User: The target is dihydrofolate reductase from Gemmataceae, and the binder is a 74-residue minibinder. What is this protein, and which part of it does the binder cover?
Target sequence: MRLALIAALGRNHVIGTETGLPWHLPRDLKHFRALTLGKPIILGRTTFEQIGRPLPDRPNLVLTRRPDFAPAGVHVVRSAADALELAASFGAEEAVVIGGGEVYREFLPLADRLYLTVVDGEFAGTTRFPVDLLDRLAFAVTNVQRHPADERNAHAVTFWQLDRAAGGAAPSAVLGLA
Starting binder sequence: NREEEREEMRELKEDLVEFMERELRKEVEEMKREGASEEEIEEVEEENRDEIEKIEKEDNLNRIRFLYGLFFPQ

This is the structural model for those sequences.
Amino acid sequence: MRLALIAALGRNHVIGTETGLPWHLPRDLKHFRALTLGKPIILGRTTFEQIGRPLPDRPNLVLTRRPDFAPAGVHVVRSAADALELAASFGAEEAVVIGGGEVYREFLPLADRLYLTVVDGEFAGTTRFPVDLLDRLAFAVTNVQRHPADERNAHAVTFWQLDRAAGGAAPSAVLGLA
Amino acid sequence: NREEEREEMRELKEDLVEFMERELRKEVEEMKREGASEEEIEEVEEENRDEIEKIEKEDNLNRIRFLYGLFFPQ
Repeated sequence: MRLALIAALGRNHVIGTETGLPWHLPRDLKHFRALTLGKPIILGRTTFEQIGRPLPDRPNLVLTRRPDFAPAGVHVVRSAADALELAASFGAEEAVVIGGGEVYREFLPLADRLYLTVVDGEFAGTTRFPVDLLDRLAFAVTNVQRHPADERNAHAVTFWQLDRAAGGAAPSAVLGLA
Repeated sequence: NREEEREEMRELKEDLVEFMERELRKEVEEMKREGASEEEIEEVEEENRDEIEKIEKEDNLNRIRFLYGLFFPQ
């Protein structure tokens, strides 16, 4: 089973605020859905509570140490190892970590693949993708798709795919991150 | 403009609330078929009302847009 992370981040690494995303990008939401649909998704309790319900058509694995957390429609897991074991038990070829910041940091050393959307801009926010950790790991770009801003998407985005590699340039430099 | 954004937010909230109520009805019917107690059903209904209240009180348009995009395929 392949472990992937999916995230959208500004050039200053911001992935969100306490009140949600600092952007509205339907193109990125469509990309997110296409890459996660039918796959086990792994998320933290805070991200689950920000969404408010299980995402449909995907097993939702919520990673938390809170003993009293047991909402309907999700699988509660207590460790990264338990999350991966449960995801594999569904017969899945890929499991996808969807956030938030602490969960990205926990799973990034274990990831085989990254689906990173770089949003062209710098944004105010309280939560950042762990680019410091990413740059200490060996990933190489294996796919890139560039999209300009348009009437429905106020910011240009680039969809990057990175795969675990033996070495290479720091991912932040290749992706044009601060 | 701000008036257009407020109207968009109202429209998106109405769609989200209708969606959440429709999904609750499906869930409750499934629970009844599986023999769920009245107390179990009432708990799910209360959770749904609490989530609807959070949506109705939300004042961040981008957050409402994000939730809408998650549940309404484009």

Expert: Dihydrofolate reductase is the enzyme that uses NADPH to reduce dihydrofolate to tetrahydrofolate. The binder sits on a surface built from the target's loop around L21, P22, W23 and H24, the helix carrying L29, F32 and R33, and the stretch from E49 through P56. That surface is largely greasy, but the target's R33 and R53 add positive charge. In the starting design, the binder's third helix supplies most of the contacts, with F66, L67, L70 and F71 on the greasy parts and R63 and R65 beside them. The second helix adds N48 and E51 near the target's G52 and R53. Every structure and every binding outcome discussed here is computed by a model, not measured in an experiment.

User: Start with L67F on the third helix. What is the expected binding outcome?

Expert: Probably much diminished binding. In the starting design, the binder's L67 packs against the target's I51. With F67, the model no longer settles on a trustworthy placement, so there are no new contacts to read. Both side chains are greasy, so polarity is not the issue; the larger ring may simply not fit where leucine did. The starting design remains the incumbent, with L67.

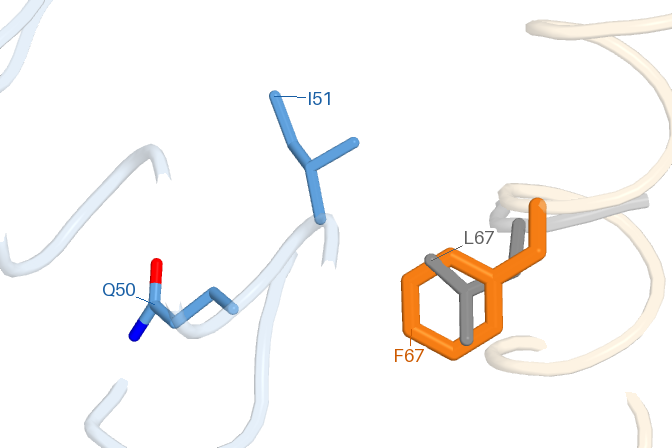
Close-up of L67F, with the old side chain in gray, the new one in orange and the target's Q50 and I51 in blue. Only one of the repeated predictions is pictured each time, with dashes for its possible hydrogen bonds; a bond that most other predictions lack is treated as absent in the text.

User: Next is P73R, in the tail after that helix. Does the variant gain or lose affinity for the target?

Expert: It is predicted to lose affinity. The binder's P73 rests against the target's R33 in the incumbent, while the R73 variant yields no dependable pose. A likely reason is charge: the mutation brings a positive side chain towards a target residue that is already positive, where proline was neutral. P73 stays.

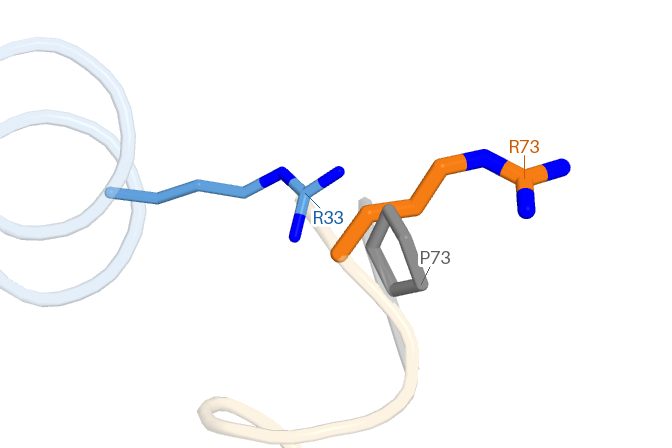
Close-up of P73R, with the target's R33.

User: What about E23R on the first helix? Any binding penalty?

Expert: Yes, a predicted penalty. The binder's E23 only grazes the target's R53, so little contact is at stake, yet the model cannot place the R23 variant with confidence. Swapping a negative side chain for a positive one near R53 plausibly turns mild attraction into repulsion. The incumbent keeps E23.

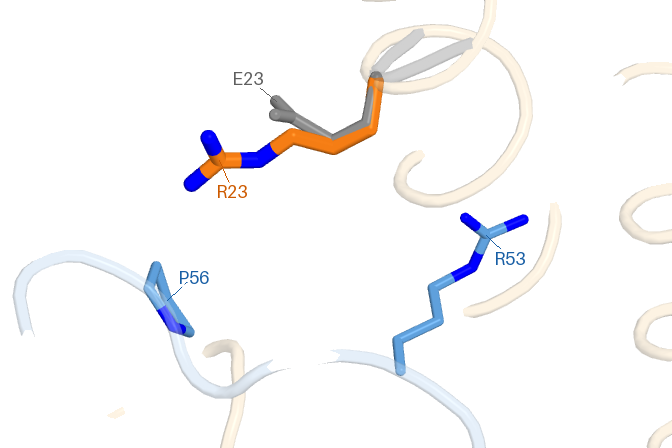
Close-up of E23R, with the target's R53 and P56.

User: Now F66W, back on the third helix. Is binding impaired?

Expert: Not at all; the model expects it to be enhanced. The binder's F66 packs on the target's L21 and L29. W66 keeps L21, gives up L29, and reaches Q50 and I51 instead. Tryptophan's larger aromatic surface probably helps it span this mixed patch. W66 is carried forward, and this variant becomes the incumbent.

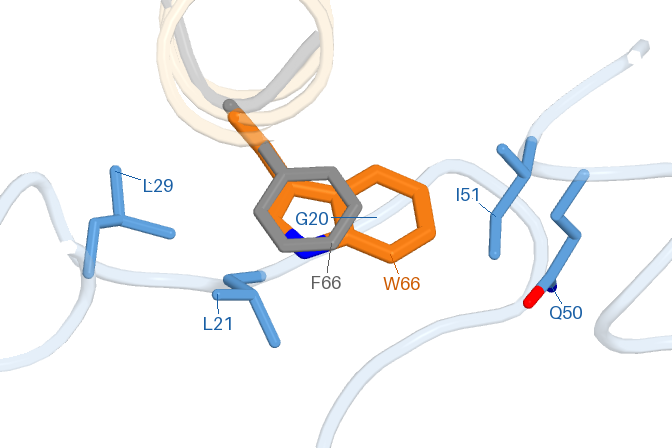
Close-up of F66W, with the target's G20, L21, L29, Q50 and I51.

User: On that background, does M20A on the first helix do anything to binding at all?

Expert: Yes, it is predicted to strengthen it. Residue 20 itself changes little: both M20 and A20 make only slight contact with the target's R53. The difference shows up next door, where the binder's F19 now packs on R53. The smaller alanine may leave F19 room to do so. A20 joins W66 in the new incumbent.

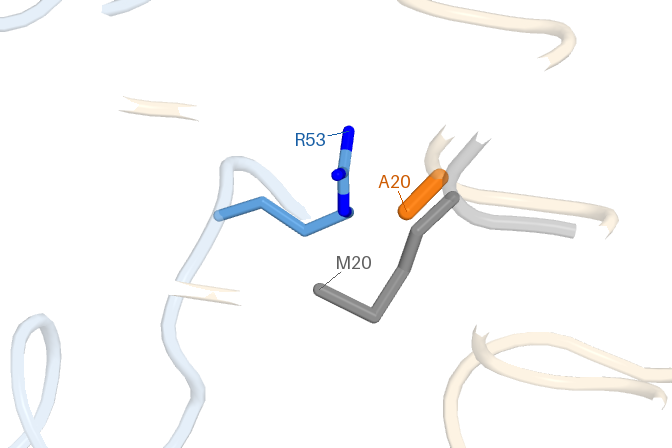
Close-up of M20A, with the target's R53.

User: Then R63Y on the third helix. What is the expected outcome?

Expert: Probably far weaker binding. In the incumbent, the side chain of the binder's R63 hydrogen-bonds to the backbone of the target's Q50 and also packs on that residue. With Y63, the model finds no pose it can stand behind. Tyrosine is polar enough to hydrogen-bond, but it lacks arginine's positive charge and long, flexible reach, which may be what this spot relies on. R63 stays.

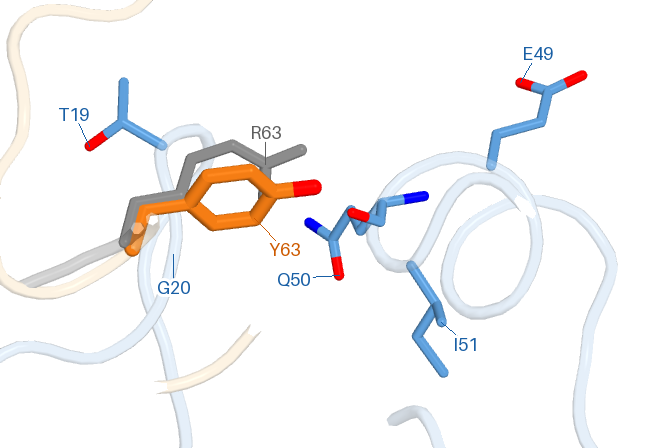
Close-up of R63Y, with the variant laid onto the earlier design's pose and the target's T19, G20, E49, Q50 and I51 shown.

User: E23R comes up again, this time with W66 and A20 in place. Does it gain or lose affinity now?

Expert: It loses affinity again, by prediction. This time there is a readable pose: R23 packs on the target's R53, where E23 made only glancing contact. But that puts two positive charges close together, and their repulsion probably outweighs the extra packing. E23 is retained.

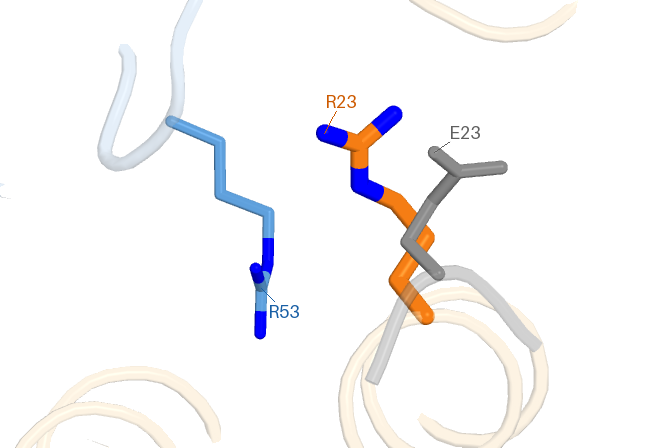
Close-up of E23R in the later background, with the target's R53.

User: What if the new tryptophan is replaced, as W66H? Any penalty?

Expert: Yes, a penalty is predicted. W66 packs on the target's L21, Q50 and I51. H66 holds L21 and picks up L29, but loses Q50 and I51. The binder's L70 also gains packing on L29, which does not make up the difference. Histidine is smaller and more polar than tryptophan, so it probably offers less to a greasy patch. W66 stays in the incumbent.

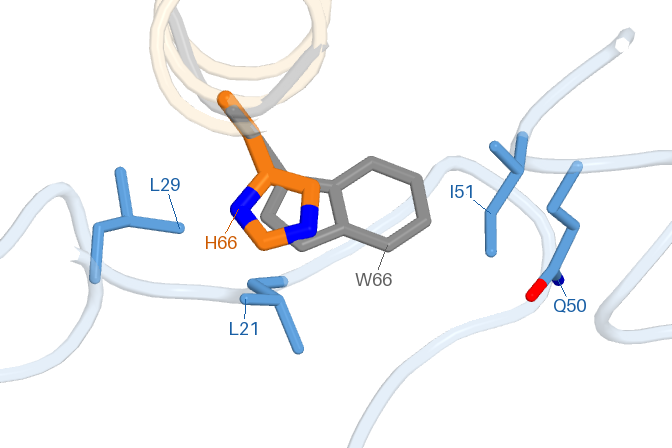
Close-up of W66H, with the target's L21, L29, Q50 and I51.

User: Moving to the second helix, is binding impaired by E51W?

Expert: No, it is expected to improve. The binder's E51 packs on the target's G52 and forms a salt bridge with R53. W51 gives up that salt bridge, but packs on both G52 and R53, and its side chain hydrogen-bonds to the backbone of I51. Elsewhere, the binder's E47 gains a hydrogen bond to the backbone of the target's A72. A broad aromatic surface seems to be worth more here than a single charge pair. W51 is carried forward in a new incumbent.

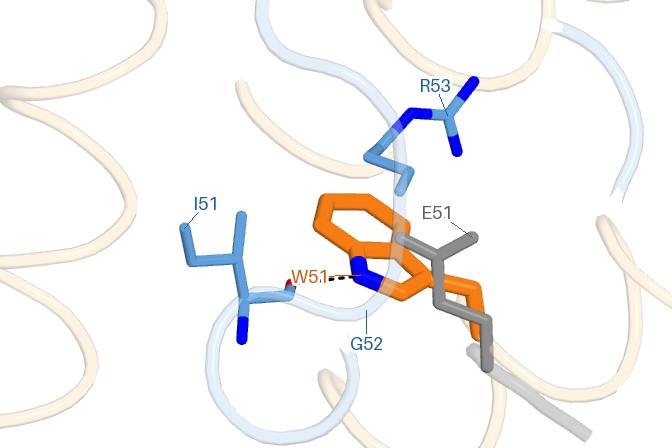
Close-up of E51W, with the target's I51, G52 and R53.

User: Here is a double variant, E23D with Q74S. Do the two mutations together do anything to binding?

Expert: Not really; the prediction is neutral. D23 forms a salt bridge with the target's R53, where E23 had only light contact. At the tail, Q74 had hydrogen-bonded to the target's R152, and the shorter S74 just grazes it. One contact gained and one lost may offset each other, but the mutations were made together, so their separate effects are unknown. The incumbent keeps E23 and Q74.

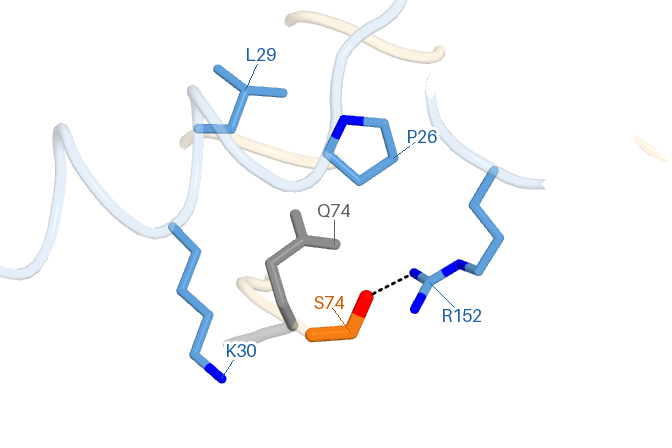
Close-up of Q74S from the double variant, with the target's P26, L29, K30 and R152.

User: And E27K, further along the first helix?

Expert: Probably unchanged binding. The binder's E27 has only a faint contact with the target's A72, and K27 has no lasting contact with the target at all. Reversing the charge matters little in the model, plausibly because this position sits at the margin of the interface. E27 stays.

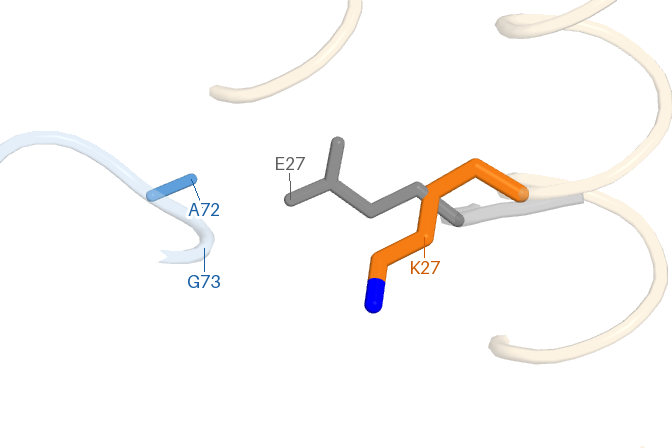
Close-up of E27K, with the target's A72 and G73.

User: L70F puts a larger greasy side chain on the third helix. Does it gain or lose affinity?

Expert: It is predicted to lose affinity. Yet F70 packs on the same target residues as L70: F32, I51 and L55. The contacts therefore don't explain the drop. A poorer fit of the bulkier ring is possible, but the contacts cannot show it. L70 is kept.

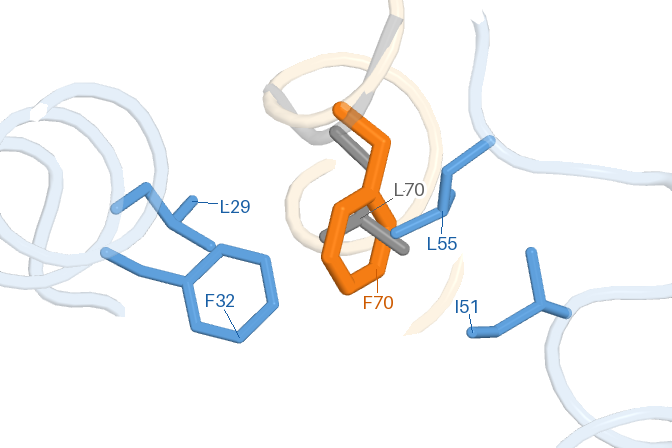
Close-up of L70F, with the target's L29, F32, I51 and L55.

User: Back to residue 20, with A20V. Any binding penalty there?

Expert: Yes, a predicted one. V20 packs on the target's R53, which A20 hardly touches, but the binder's F19 loses its own packing on R53. This mirrors what happened with M20A: alanine at 20 goes with F19 engaging the arginine, and a bulkier residue goes without it. The aromatic contact is probably the more valuable of the two. A20 remains.

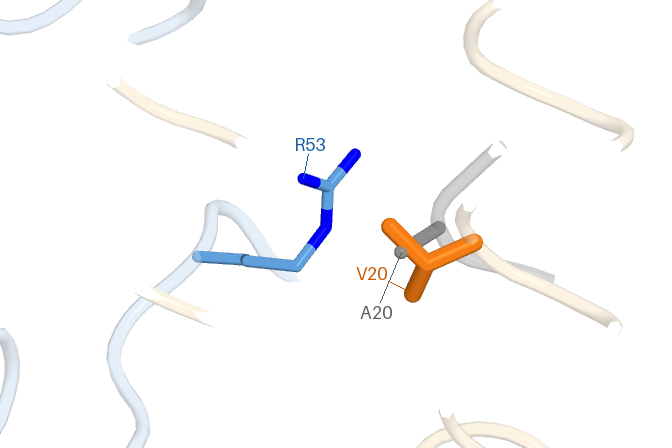
Close-up of A20V, with the target's R53.

User: Now a pair, E43K on the second helix with N62M on the third. Is binding impaired?

Expert: No; it is predicted to be enhanced. E43 had no lasting contact, whereas the side chain of K43 hydrogen-bonds to the backbone of the target's A70. N62 only skimmed the target's W23 and H24, whereas M62 packs on both. The binder's W66 also gains packing on G20. Methionine's greasy side chain plausibly suits the aromatic W23 better than polar asparagine does, but neither mutation was tested alone, so the credit cannot be divided. K43 and M62 both enter the new incumbent.

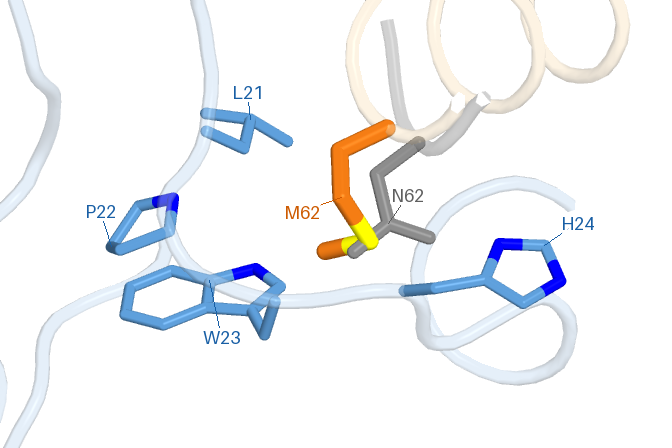
Close-up of N62M from the double variant, with the target's L21, P22, W23 and H24.

User: Does K54R, on the second helix, do anything?

Expert: Not really; binding is predicted to be about the same. K54 makes no lasting contact, and R54 only brushes the target's E49 and G52. Both side chains are positive, so the character of the position hardly changes. K54 stays.

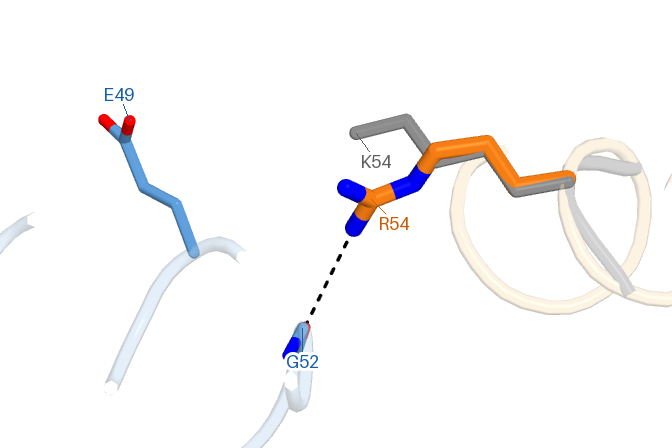
Close-up of K54R, with the target's E49 and G52.

User: N48E would place a negative charge by the target's R53. What is the expected outcome?

Expert: Probably diminished binding, despite the appealing charge match. N48 hydrogen-bonds to R53, and E48 replaces that with a salt bridge to the same residue. On paper this looks like a fair trade or better, so the contacts don't account for the loss. The incumbent keeps N48.

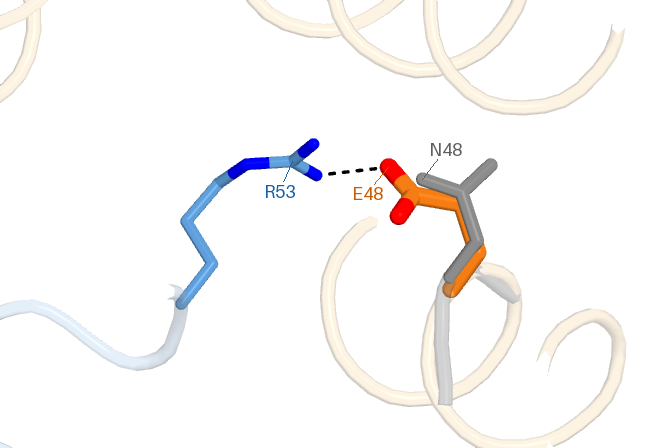
Close-up of N48E, with the target's R53.

User: And E23F, a third kind of side chain at residue 23?

Expert: Neither gain nor loss; predicted affinity is about the same. F23 touches the target's R53 as lightly as E23 does. Losing the negative charge costs little in the model, so the trouble with R23 more likely comes from its added positive charge than from the missing glutamate. E23 stays.

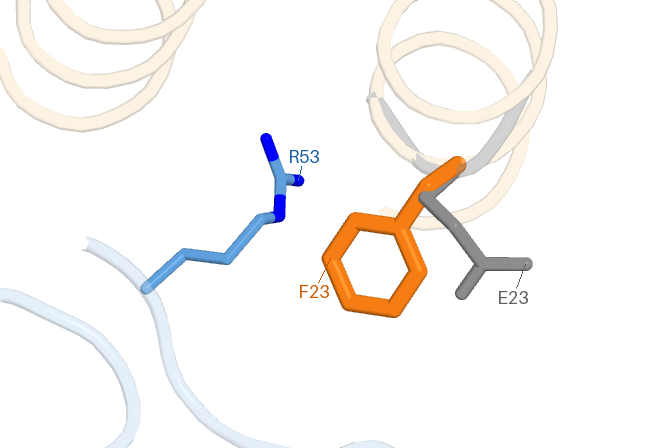
Close-up of E23F, with the target's R53.

User: That was the last variant. Which design comes out best?

Expert: The best is the variant that added E43K and N62M to F66W, M20A and E51W. It is predicted to bind far better than the starting design, and the model is confident in its interface.
Final binder sequence: NREEEREEMRELKEDLVEFAERELRKEVEEMKREGASEEEIEKVEEENRDWIEKIEKEDNLMRIRWLYGLFFPQ

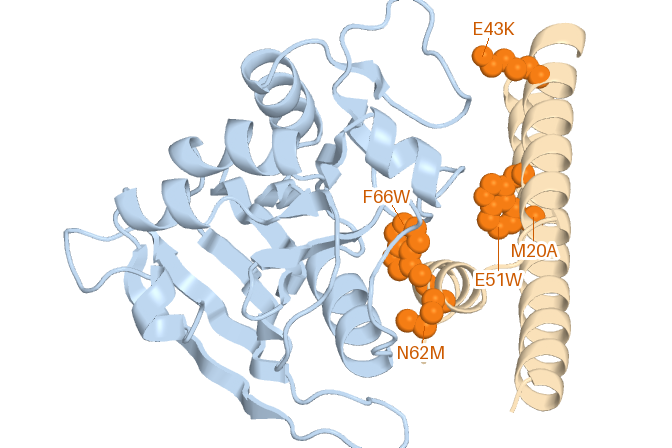
The whole final complex, with the target in pale blue, the binder in pale orange, and the side chains that differ from the start as orange spheres.

User: So what does this target want from a binder?

Expert: The predictions favor a third helix that presents a greasy face. L67 and L70 cover the target's I51, with L70 also reaching F32 and L55; phenylalanine was predicted to be worse at either position, so extra bulk is best avoided there. Residue 66 favors a large aromatic: tryptophan outranked both phenylalanine and histidine. F71 packs on I51, R53, L55 and P56, though it was never varied. R63 is worth keeping for its hydrogen bond to the backbone of Q50, since tyrosine there was predicted to be far worse.

Around the target's R53, the model favors W51 and N48 on the second helix, and alanine at 20, which goes with F19 packing on the arginine. Negative charge is no guaranteed gain: E51 ranked below W51, and E48 below N48. Added positive charge looks riskier, as R23 did poorly in both backgrounds and R73 did poorly near R33. Residue 23 otherwise seems tolerant, although aspartate was tried only alongside Q74S.

K43, reaching the backbone of A70, and M62, on W23 and H24, are favored as a pair, with their individual shares unknown. Positions at the margin, such as 27 and 54, appear to offer little either way.